Researcher: The target is the protein component of ribonuclease P from Bdellovibrionota, and the site spans a helix, neighbouring strands and loops. The binder is a nanobody, numbered sequentially along its chain.

Target sequence: MLEVQKRLRHSWEFRRFFGQSQTIRLSECLVYFMKNEQDTFRLGITMKARGNSVQRNRVKREIREAFRALSPLLGKKDYNVVVPSSKKLVFPYQRMLRQALGHEFRQALLKDEIEPAGTGNGKASQ

Starting nanobody: QVQLVESGGGLVQAGGSLRLSCAASGSISSYAPMGWYRQAPGKQRELVAAIMFEDMTDYADSVKGRFTLSRDNAKNTVYLQMNSLKPEDTAVYYCNVRDRGAYWGQGTQVTVSS

Co-folded model of the target and the binder:
């Protein structure tokens, strides 16, 4: 189980993502991340998909176990995993999510980078 | 590459309303954080309203209750409904998207006359 100290829970912790977070889209979820000033990673889960408490808890457990397994790669960053409202929390979603985190996200972490996008287009008409 | 197109600015009397829109085009993650900043002459650019995590919004204190940010995720478009406008709201309004970096629109002028 992921330790409680490594969990984001309070609204102010999630509000820190405004203005400084980066985003990665996986096939089954979105992962927001930013540097933190802690000695380890922390994980938040934003559940937008509808489901009963059993379905939601199974999905949260899959995310937490995936992050525990990836911990050597996560660094000193806060992460928020968003399960979008478009997803259904029925089988096989939790298996597909585990595979996306275990493969797609792991590969992004092993590349040792989330490259910034280029500069915006806001200066063209000067 | 990401391009941002703002629209909906203009001149309006105090107490009036405007609706700004910003459409993001190009390669961008769904639900990337989007929002609006503004800059008045001689002042620093400040956050007005932003949305992330699909539907979580944040507002500057000076606009709470008057401005409403909404998002059409299918179109990567955000809308800023500005009600009860004041002369102090006069500024260039910039759309912003954060997807592995920051992208800015060219800005749209909002002028609120007394």
């Amino acid at each position: 189980m992921l330790e409680v100290q490594k969990r984001l829970r309070h609204s102010w912790e999630f509000r820190r993502f405004f203005g400084q977070s980066q985003t990665i889209r996986l096939s089954e979820c979105l992962v927001y991340f930013m540097k933190n000033e802690q000695d380890t990673f922390r994980l938040g889960i934003t559940m937008k998909a509808r489901g009963n408490s059993v379905q939601r808890n199974r999905v949260k457990r899959e995310i937490r176990e995936a992050f525990r397994a990836l911990s050597p790669l996560l660094g000193k960053k806060d992460y928020n995993v968003v399960v979008p409202s478009s997803k259904k929390l029925v089988f096989p979603y939790q298996r597909m999510l585990r595979q996306a985190l275990g493969h797609e996200f792991r590969q992004a972490l092993l590349k040792d980078e989330i490259e910034p996008a280029g500069t915006g287009n806001g200066k063209a008409s000067q | 590459q990401v391009q941002l197109v703002e629209s909906g600015g203009g001149l309006v009397q105090a107490g009036g309303s405007l609706r700004l829109s910003c459409a993001a085009s190009g390669s961008i993650s769904s639900y990337a954080p989007m929002g609006w900043y503004r800059q008045a002459p001689g002042k620093q650019r400040e956050l007005v309203a932003a949305i992330m995590f699909e539907d979580m919004t944040d507002y500057a204190d000076s606009v709470k209750g008057r401005f409403t940010l909404s998002r059409d995720n299918a179109k990567n478009t955000v809308y800023l409904q500005m009600n009860s406008l004041k002369p102090e709201d006069t500024a260039v309004y910039y759309c912003n998207v954060r997807d592995r970096g920051a992208y800015w629109g060219q800005g749209t002028q909002v002028t609120v006359s007394s």

Modeller: All structures and outcomes here are computed predictions, so experiments might show different effects on binding. Each trial edits the incumbent, the best design so far.

Researcher: Trial 1 makes S29->D in CDR1 and M52->L in CDR2. S29 grazes target T23, while M52 rests against target F17, F18 and Y32. What happens?

Modeller: The pair is predicted to boost binding and becomes the incumbent. The pose shifts, D29 forms a salt bridge with target R25, and L52 keeps all three aromatic partners. Either the added charge pair or leucine's less flexible shape could help.

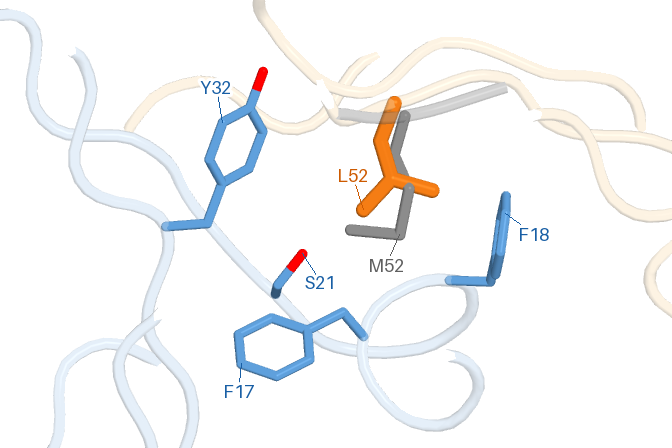
M52->L beside target F17, F18, S21 and Y32, with the old side chain gray, the new orange and target residues blue. These views use one predicted model apiece and draw its polar contacts as dashes; the text counts only contacts that most of the models share.

Researcher: Trial 2 puts a ring among those aromatics with L52->F, and adds Y103->D at a CDR3 position lacking steady contact.

Modeller: It scores far below the incumbent. In a shifted pose, F52 keeps only target F18, and binder D29 no longer lies against target R25. The ring may be too bulky, though Y103->D could contribute.

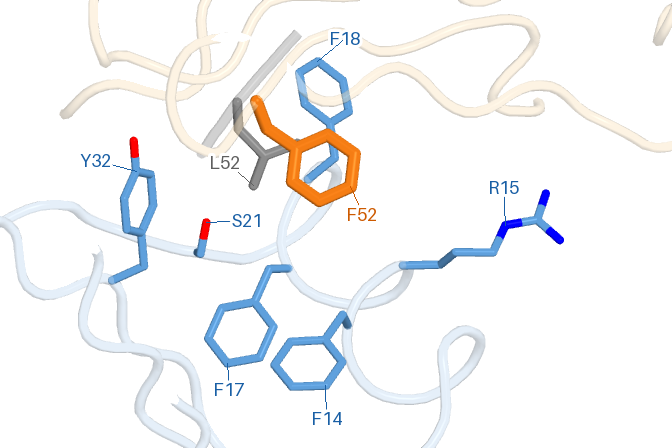
L52->F with target F14, F17, F18 and Y32.

Researcher: Trial 3 makes D55->E and D58->A in CDR2. D55 pairs with target K48, while D58 bridges to target R15 and touches target F18.

Modeller: The edits are predicted to be severely damaging, and the nanobody cannot be placed reliably. Alanine cannot form a salt bridge and glutamate may misplace its charge, so either could be responsible.

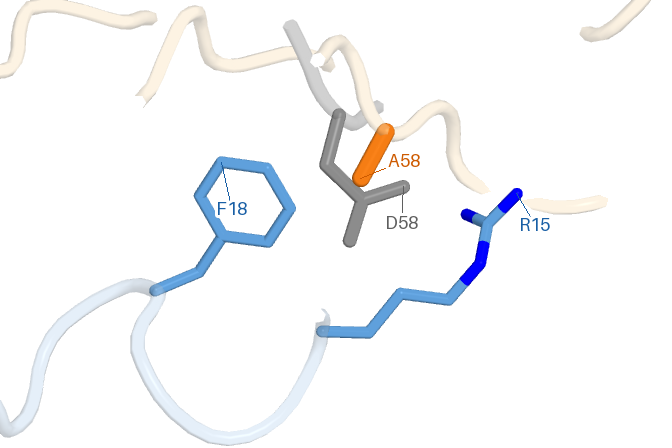
D58->A beside target R15 and F18.

Researcher: What about D58->V with R100->Y in trial 4? D58 has those same partners, and R100 in CDR3 brushes target Q22 and T23.

Modeller: That comes out far behind in the prediction, with no dependable pose. Losing the acid facing target R15 is a plausible cause shared with the previous trial.

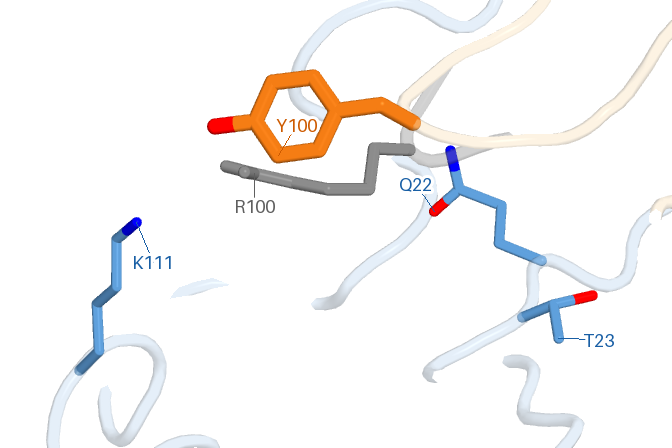
R100->Y laid onto the earlier design's pose, near target Q22, T23 and K111.

Researcher: Trial 5 makes A102->D and Y103->A in CDR3. Neither old residue touches the target consistently.

Modeller: This scores above the incumbent, and both edits carry forward. Neither new residue makes steady contact, but the pose moves. Binder P33 meets target L30, and binder D99 bridges to target R25, which also has binder R100 nearby. Binder Y31 loses its backbone hydrogen bond to target Y32. The benefit seems indirect, perhaps through loop shape.

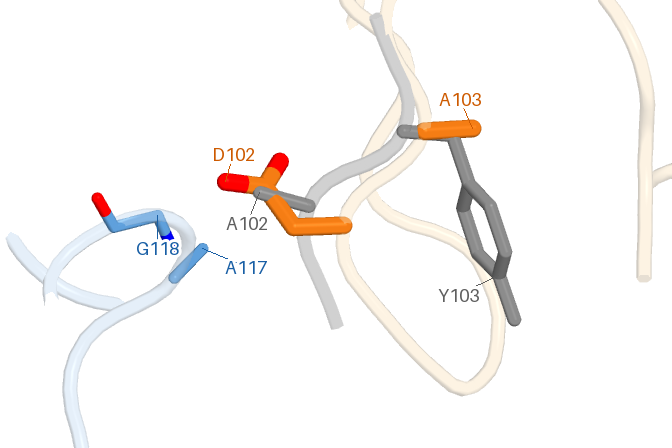
A102->D and Y103->A near target A117 and G118, with the old binder laid onto the new pose.

Researcher: Trial 6 combines R100->S and D102->N. R100 lies against the similarly charged target R25, while D102 has no regular partner.

Modeller: The pair is predicted to be tolerated, scoring about level, so the incumbent stays. S100 hydrogen-bonds to the backbone of target R25, and binder R98 gains hydrogen bonds to target F17, F18 and S21. These contacts do not explain the lack of improvement.

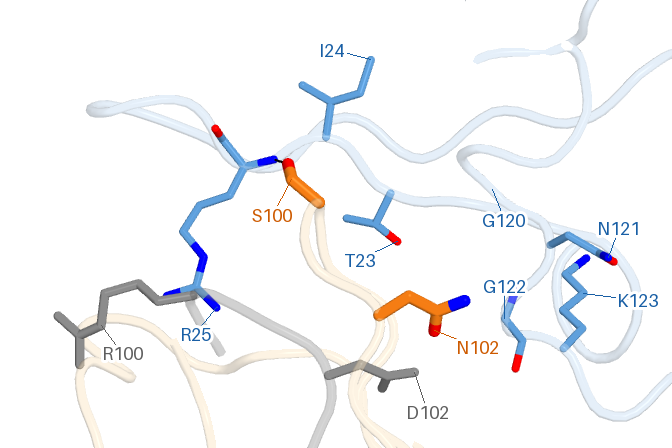
D102->N and R100->S with target T23, I24, R25 and G120 through K123.

Researcher: Trial 7 tries L52->I and T57->S in CDR2. L52 touches target F17, F18 and Y32, and T57 has a backbone hydrogen bond to target R15.

Modeller: They are predicted to diminish binding greatly. I52 loses target Y32, while S57 loses that hydrogen bond and only skims target F18. Isoleucine branches nearer the backbone and serine lacks threonine's methyl group, so either might disturb the loop's fit.

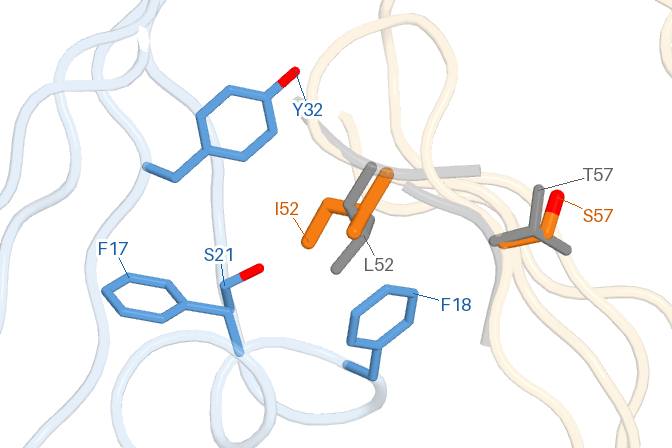
L52->I and T57->S with target F17, F18, S21 and Y32.

Researcher: Trial 8 pairs F53->L with R100->S. F53 in CDR2 nestles among target F14, F17, Y32, N80 and V82, and R100 still adjoins target R25.

Modeller: The variant scores far below the incumbent, and its placement is uncertain. R100->S was tolerated alongside another edit, so suspicion falls on losing the broad ring of F53.

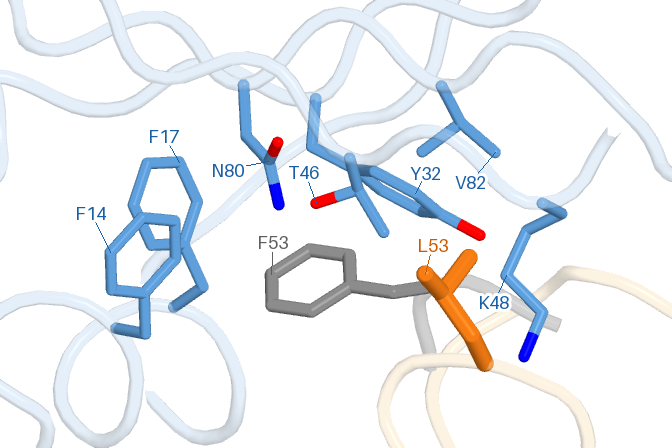
F53->L among target F14, F17, Y32, N80 and V82.

Researcher: In trial 9, L52->F comes with R100->N, changing the residues that face the target's aromatic patch and its R25, respectively.

Modeller: This is predicted to be highly damaging, and no trustworthy pose emerges. Phenylalanine at 52 has now fared poorly with different companions, which supports crowding without proving it.

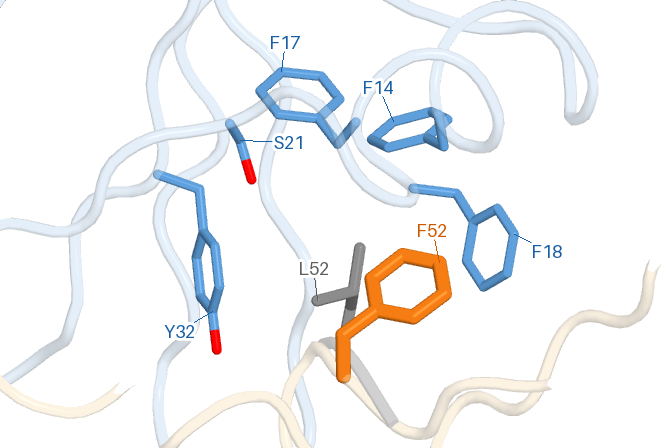
L52->F beside target F14, F17, F18, S21 and Y32.

Researcher: Trial 10 makes Y31->Q in CDR1 and R98->H in CDR3. Y31 currently touches target P84, and R98 touches target A117.

Modeller: It falls far behind in the prediction, with no clear binding arrangement. Losing tyrosine's ring or arginine's reach and charge might matter, but the effects cannot be separated.

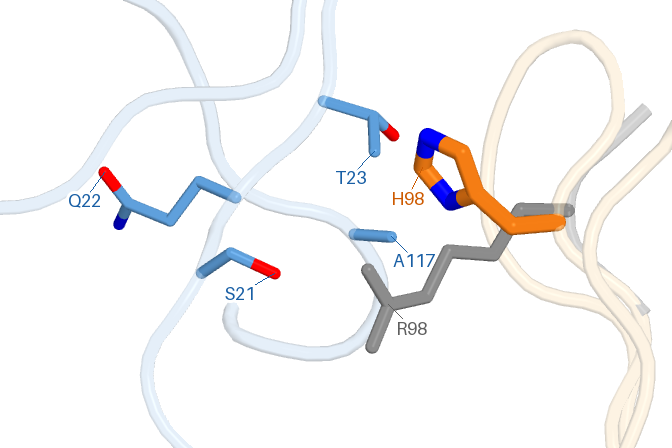
R98->H laid onto the earlier design's pose, near target S21, Q22, T23 and A117.

Researcher: Trial 11 makes D99->R and D102->E in CDR3. D99 forms a salt bridge with target R25, and D102 has no lasting contact.

Modeller: The pair comes out ahead in the prediction and becomes the incumbent. R99 only brushes target Q22, and E102 has no steady partner. The pose shifts so that binder D29 also loses its bridge to target R25. Binder Y31 leaves target P84 for target T23 and R25, and regains its backbone bond to target Y32. That repositioning may outweigh the lost bridges.

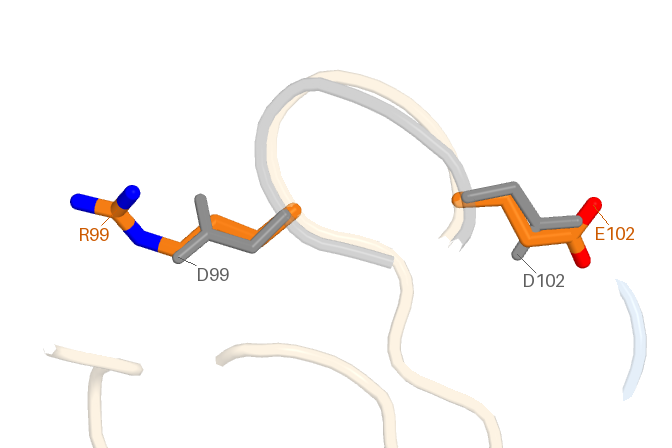
D102->E and D99->R, with the old binder laid onto the new pose and no target residue close enough to draw.

Researcher: Trial 12 changes CDR1 through Y31->N and P33->L. Y31 has those new contacts plus target L30, and P33 leans on target Y32.

Modeller: These edits are predicted to diminish binding sharply, leaving the pose unresolved. Asparagine probably covers less surface than tyrosine, while leucine removes proline's backbone constraint.

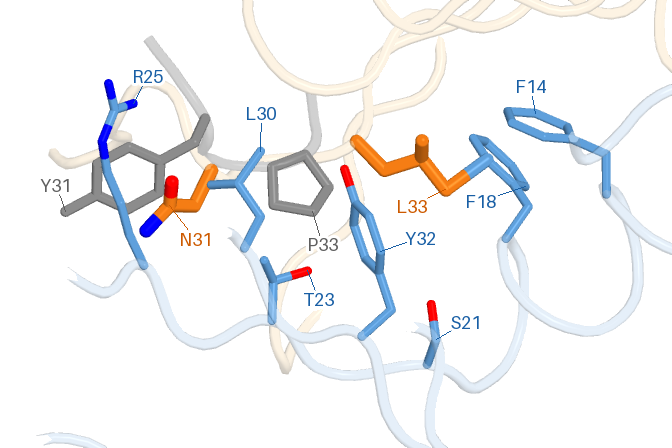
Y31->N and P33->L with target T23, R25, L30 and Y32.

Researcher: And Y31->V with L52->F in trial 13? Y31 spans target T23, R25 and L30, while L52 meets the aromatic patch and has a backbone bond to target Y32.

Modeller: That scores far below the incumbent. In an altered pose, V31 keeps target L30 and its backbone bond but loses target T23 and R25, and F52 loses target Y32. Binder D29 recovers its salt bridge, apparently without making up for the poorer fit.

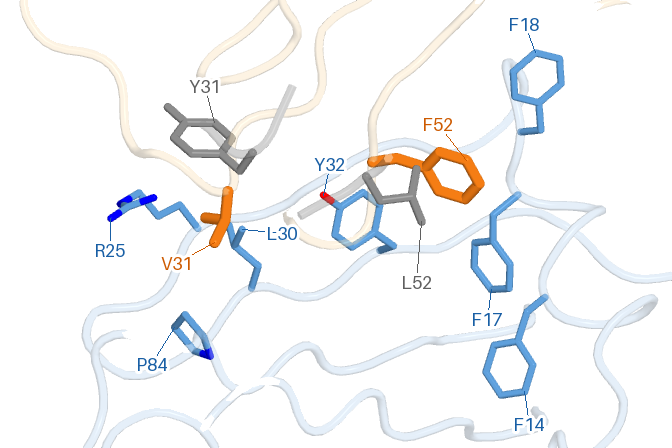
Y31->V and L52->F with target F17, F18, R25, L30 and Y32.

Researcher: Trial 14 makes D55->G and D58->A, replacing acids paired with target K48 and R15, respectively.

Modeller: The combination is predicted to be very damaging. Both bridges vanish: G55 has no stable contact, and A58 retains only target F18. Binder L52 also loses target F17. The charge pairs probably help seat CDR2.

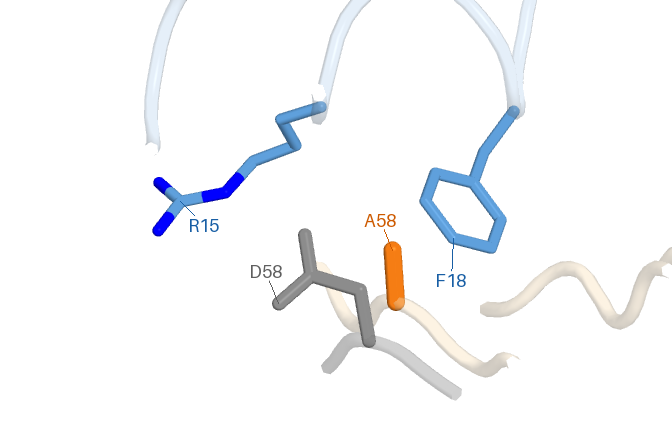
D58->A next to target R15 and F18.

Researcher: Trial 15 tries M56->H and T57->V in CDR2. M56 lies among target F18, T46, K48 and V82, while T57 now just grazes target F18.

Modeller: The design comes out far behind in the prediction. H56 keeps only target F18, which V57 still only grazes. A rigid, polar ring may fill this space less well than flexible methionine, although neither edit is isolated.

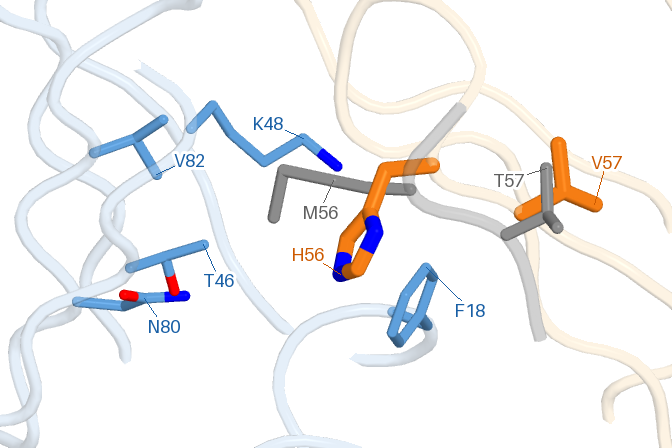
M56->H and T57->V with target F18, T46, K48, N80 and V82.

Researcher: Trial 16 combines Y31->F and L52->F. The old residues cover target T23, R25 and L30, and the aromatic patch, respectively.

Modeller: It scores far below the incumbent, with no convincing placement. Phenylalanine at 52 is again the suspect, but the missing hydroxyl at 31 might also count.

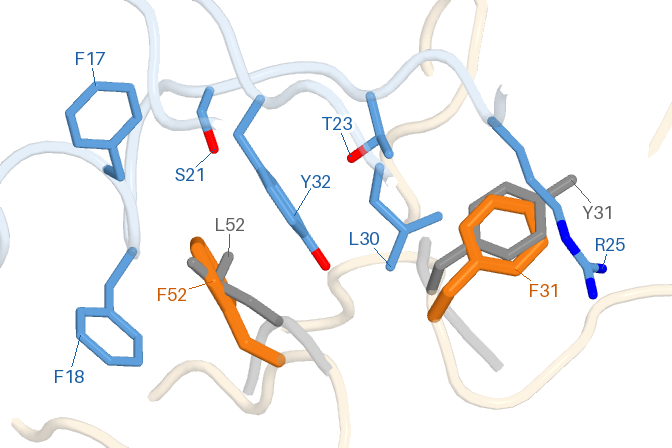
Y31->F and L52->F with target F17, F18, T23, R25, L30 and Y32.

Researcher: Trial 17 makes F53->N and T57->A. F53 now rests on target L30 and P84, and T57 lightly touches target F18.

Modeller: Together they are predicted to diminish binding substantially. N53 keeps target L30 and hydrogen-bonds to target Y32 but loses target P84, while A57 still skims target F18. Binder D55 loses its bridge to target K48. A polar bond seems a poor substitute for hydrophobic coverage.

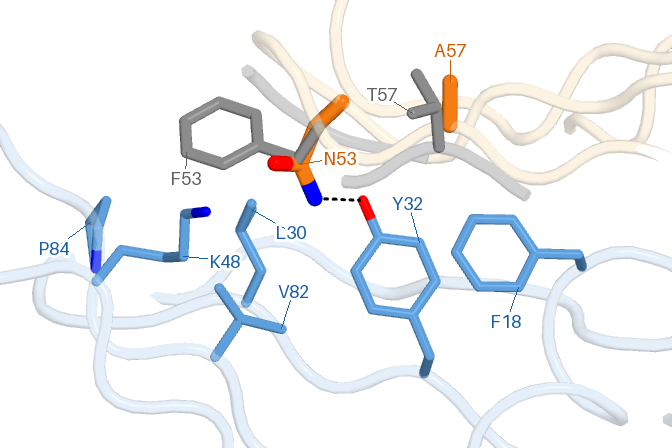
F53->N and T57->A with target F18, L30, Y32, K48 and P84.

Researcher: Trial 18 restores starting residues through L52->M and R99->D. L52 sits in the aromatic patch, and R99 brushes target Q22.

Modeller: The reversal lands far behind in the prediction. M52 keeps the aromatic partners but lacks the backbone bond to target Y32, and D99 has no steady contact. Binder Y31 loses target T23, and binder F53 loses target L30 and P84. Either edit may act by unsettling other contacts.

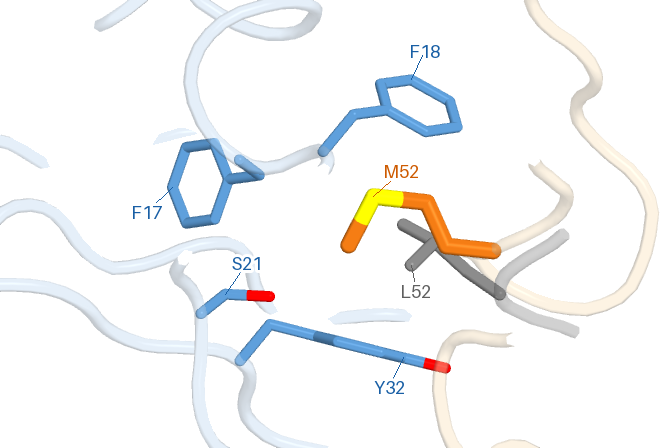
L52->M beside target F17, F18, S21 and Y32.

Researcher: Trial 19 pairs P33->V with G101->L. P33 touches target Y32, and G101 in CDR3 has a backbone hydrogen bond to target Q22.

Modeller: This scores below the incumbent, though less drastically. V33 keeps target Y32, while L101 only grazes target Q22 and P116, and binder R100 takes over the backbone bond. Binder L52 and D55 lose contacts too, suggesting that proline or glycine helps shape the interface.

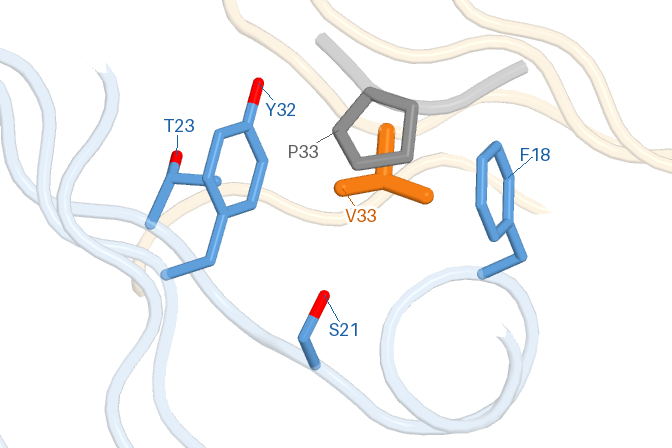
P33->V beside target F18, S21, T23 and Y32.

Researcher: Which design is best overall?

Modeller: The incumbent from trial 11, carrying S29->D, M52->L, D99->R, A102->E and Y103->A. It scores far above the start, and its interface is predicted with confidence.

Final nanobody: QVQLVESGGGLVQAGGSLRLSCAASGSIDSYAPMGWYRQAPGKQRELVAAILFEDMTDYADSVKGRFTLSRDNAKNTVYLQMNSLKPEDTAVYYCNVRRRGEAWGQGTQVTVSS

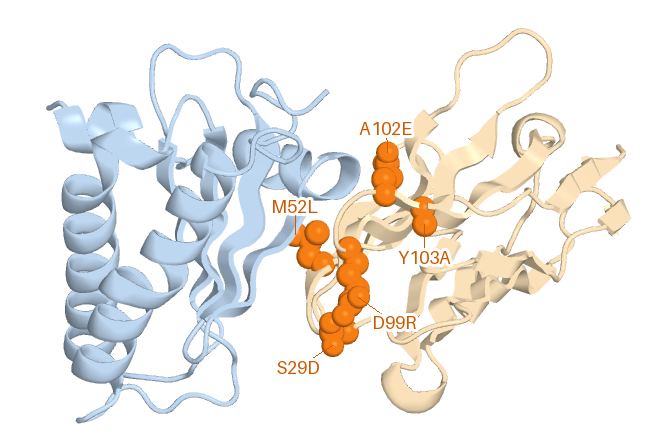
The final complex, with the target pale blue, the binder pale orange and side chains that differ from the start as orange spheres.

Researcher: What does this target want from a binder?

Modeller: The predictions favor a hydrophobic CDR2 flanked by acids. Binder L52 fits target F17, F18 and Y32, aromatic F53 covers target L30 and P84, and flexible M56 reaches target F18, T46 and V82. Binder E54 and D55 pair with target K48, and binder D58 and D61 with target R15. In CDR1, the ring of Y31 spans target T23, R25 and L30, while P33 meets target Y32. In CDR3, R98 and G101 supply hydrogen bonds, and positions with little contact appear to influence the pose.

Since the edits came in pairs, individual preferences remain inferences. Still, the predictions favor keeping leucine at binder position 52 over phenylalanine or isoleucine, and avoiding smaller side chains at 31 and 53, histidine at 56, and removal of the acids at 55 and 58.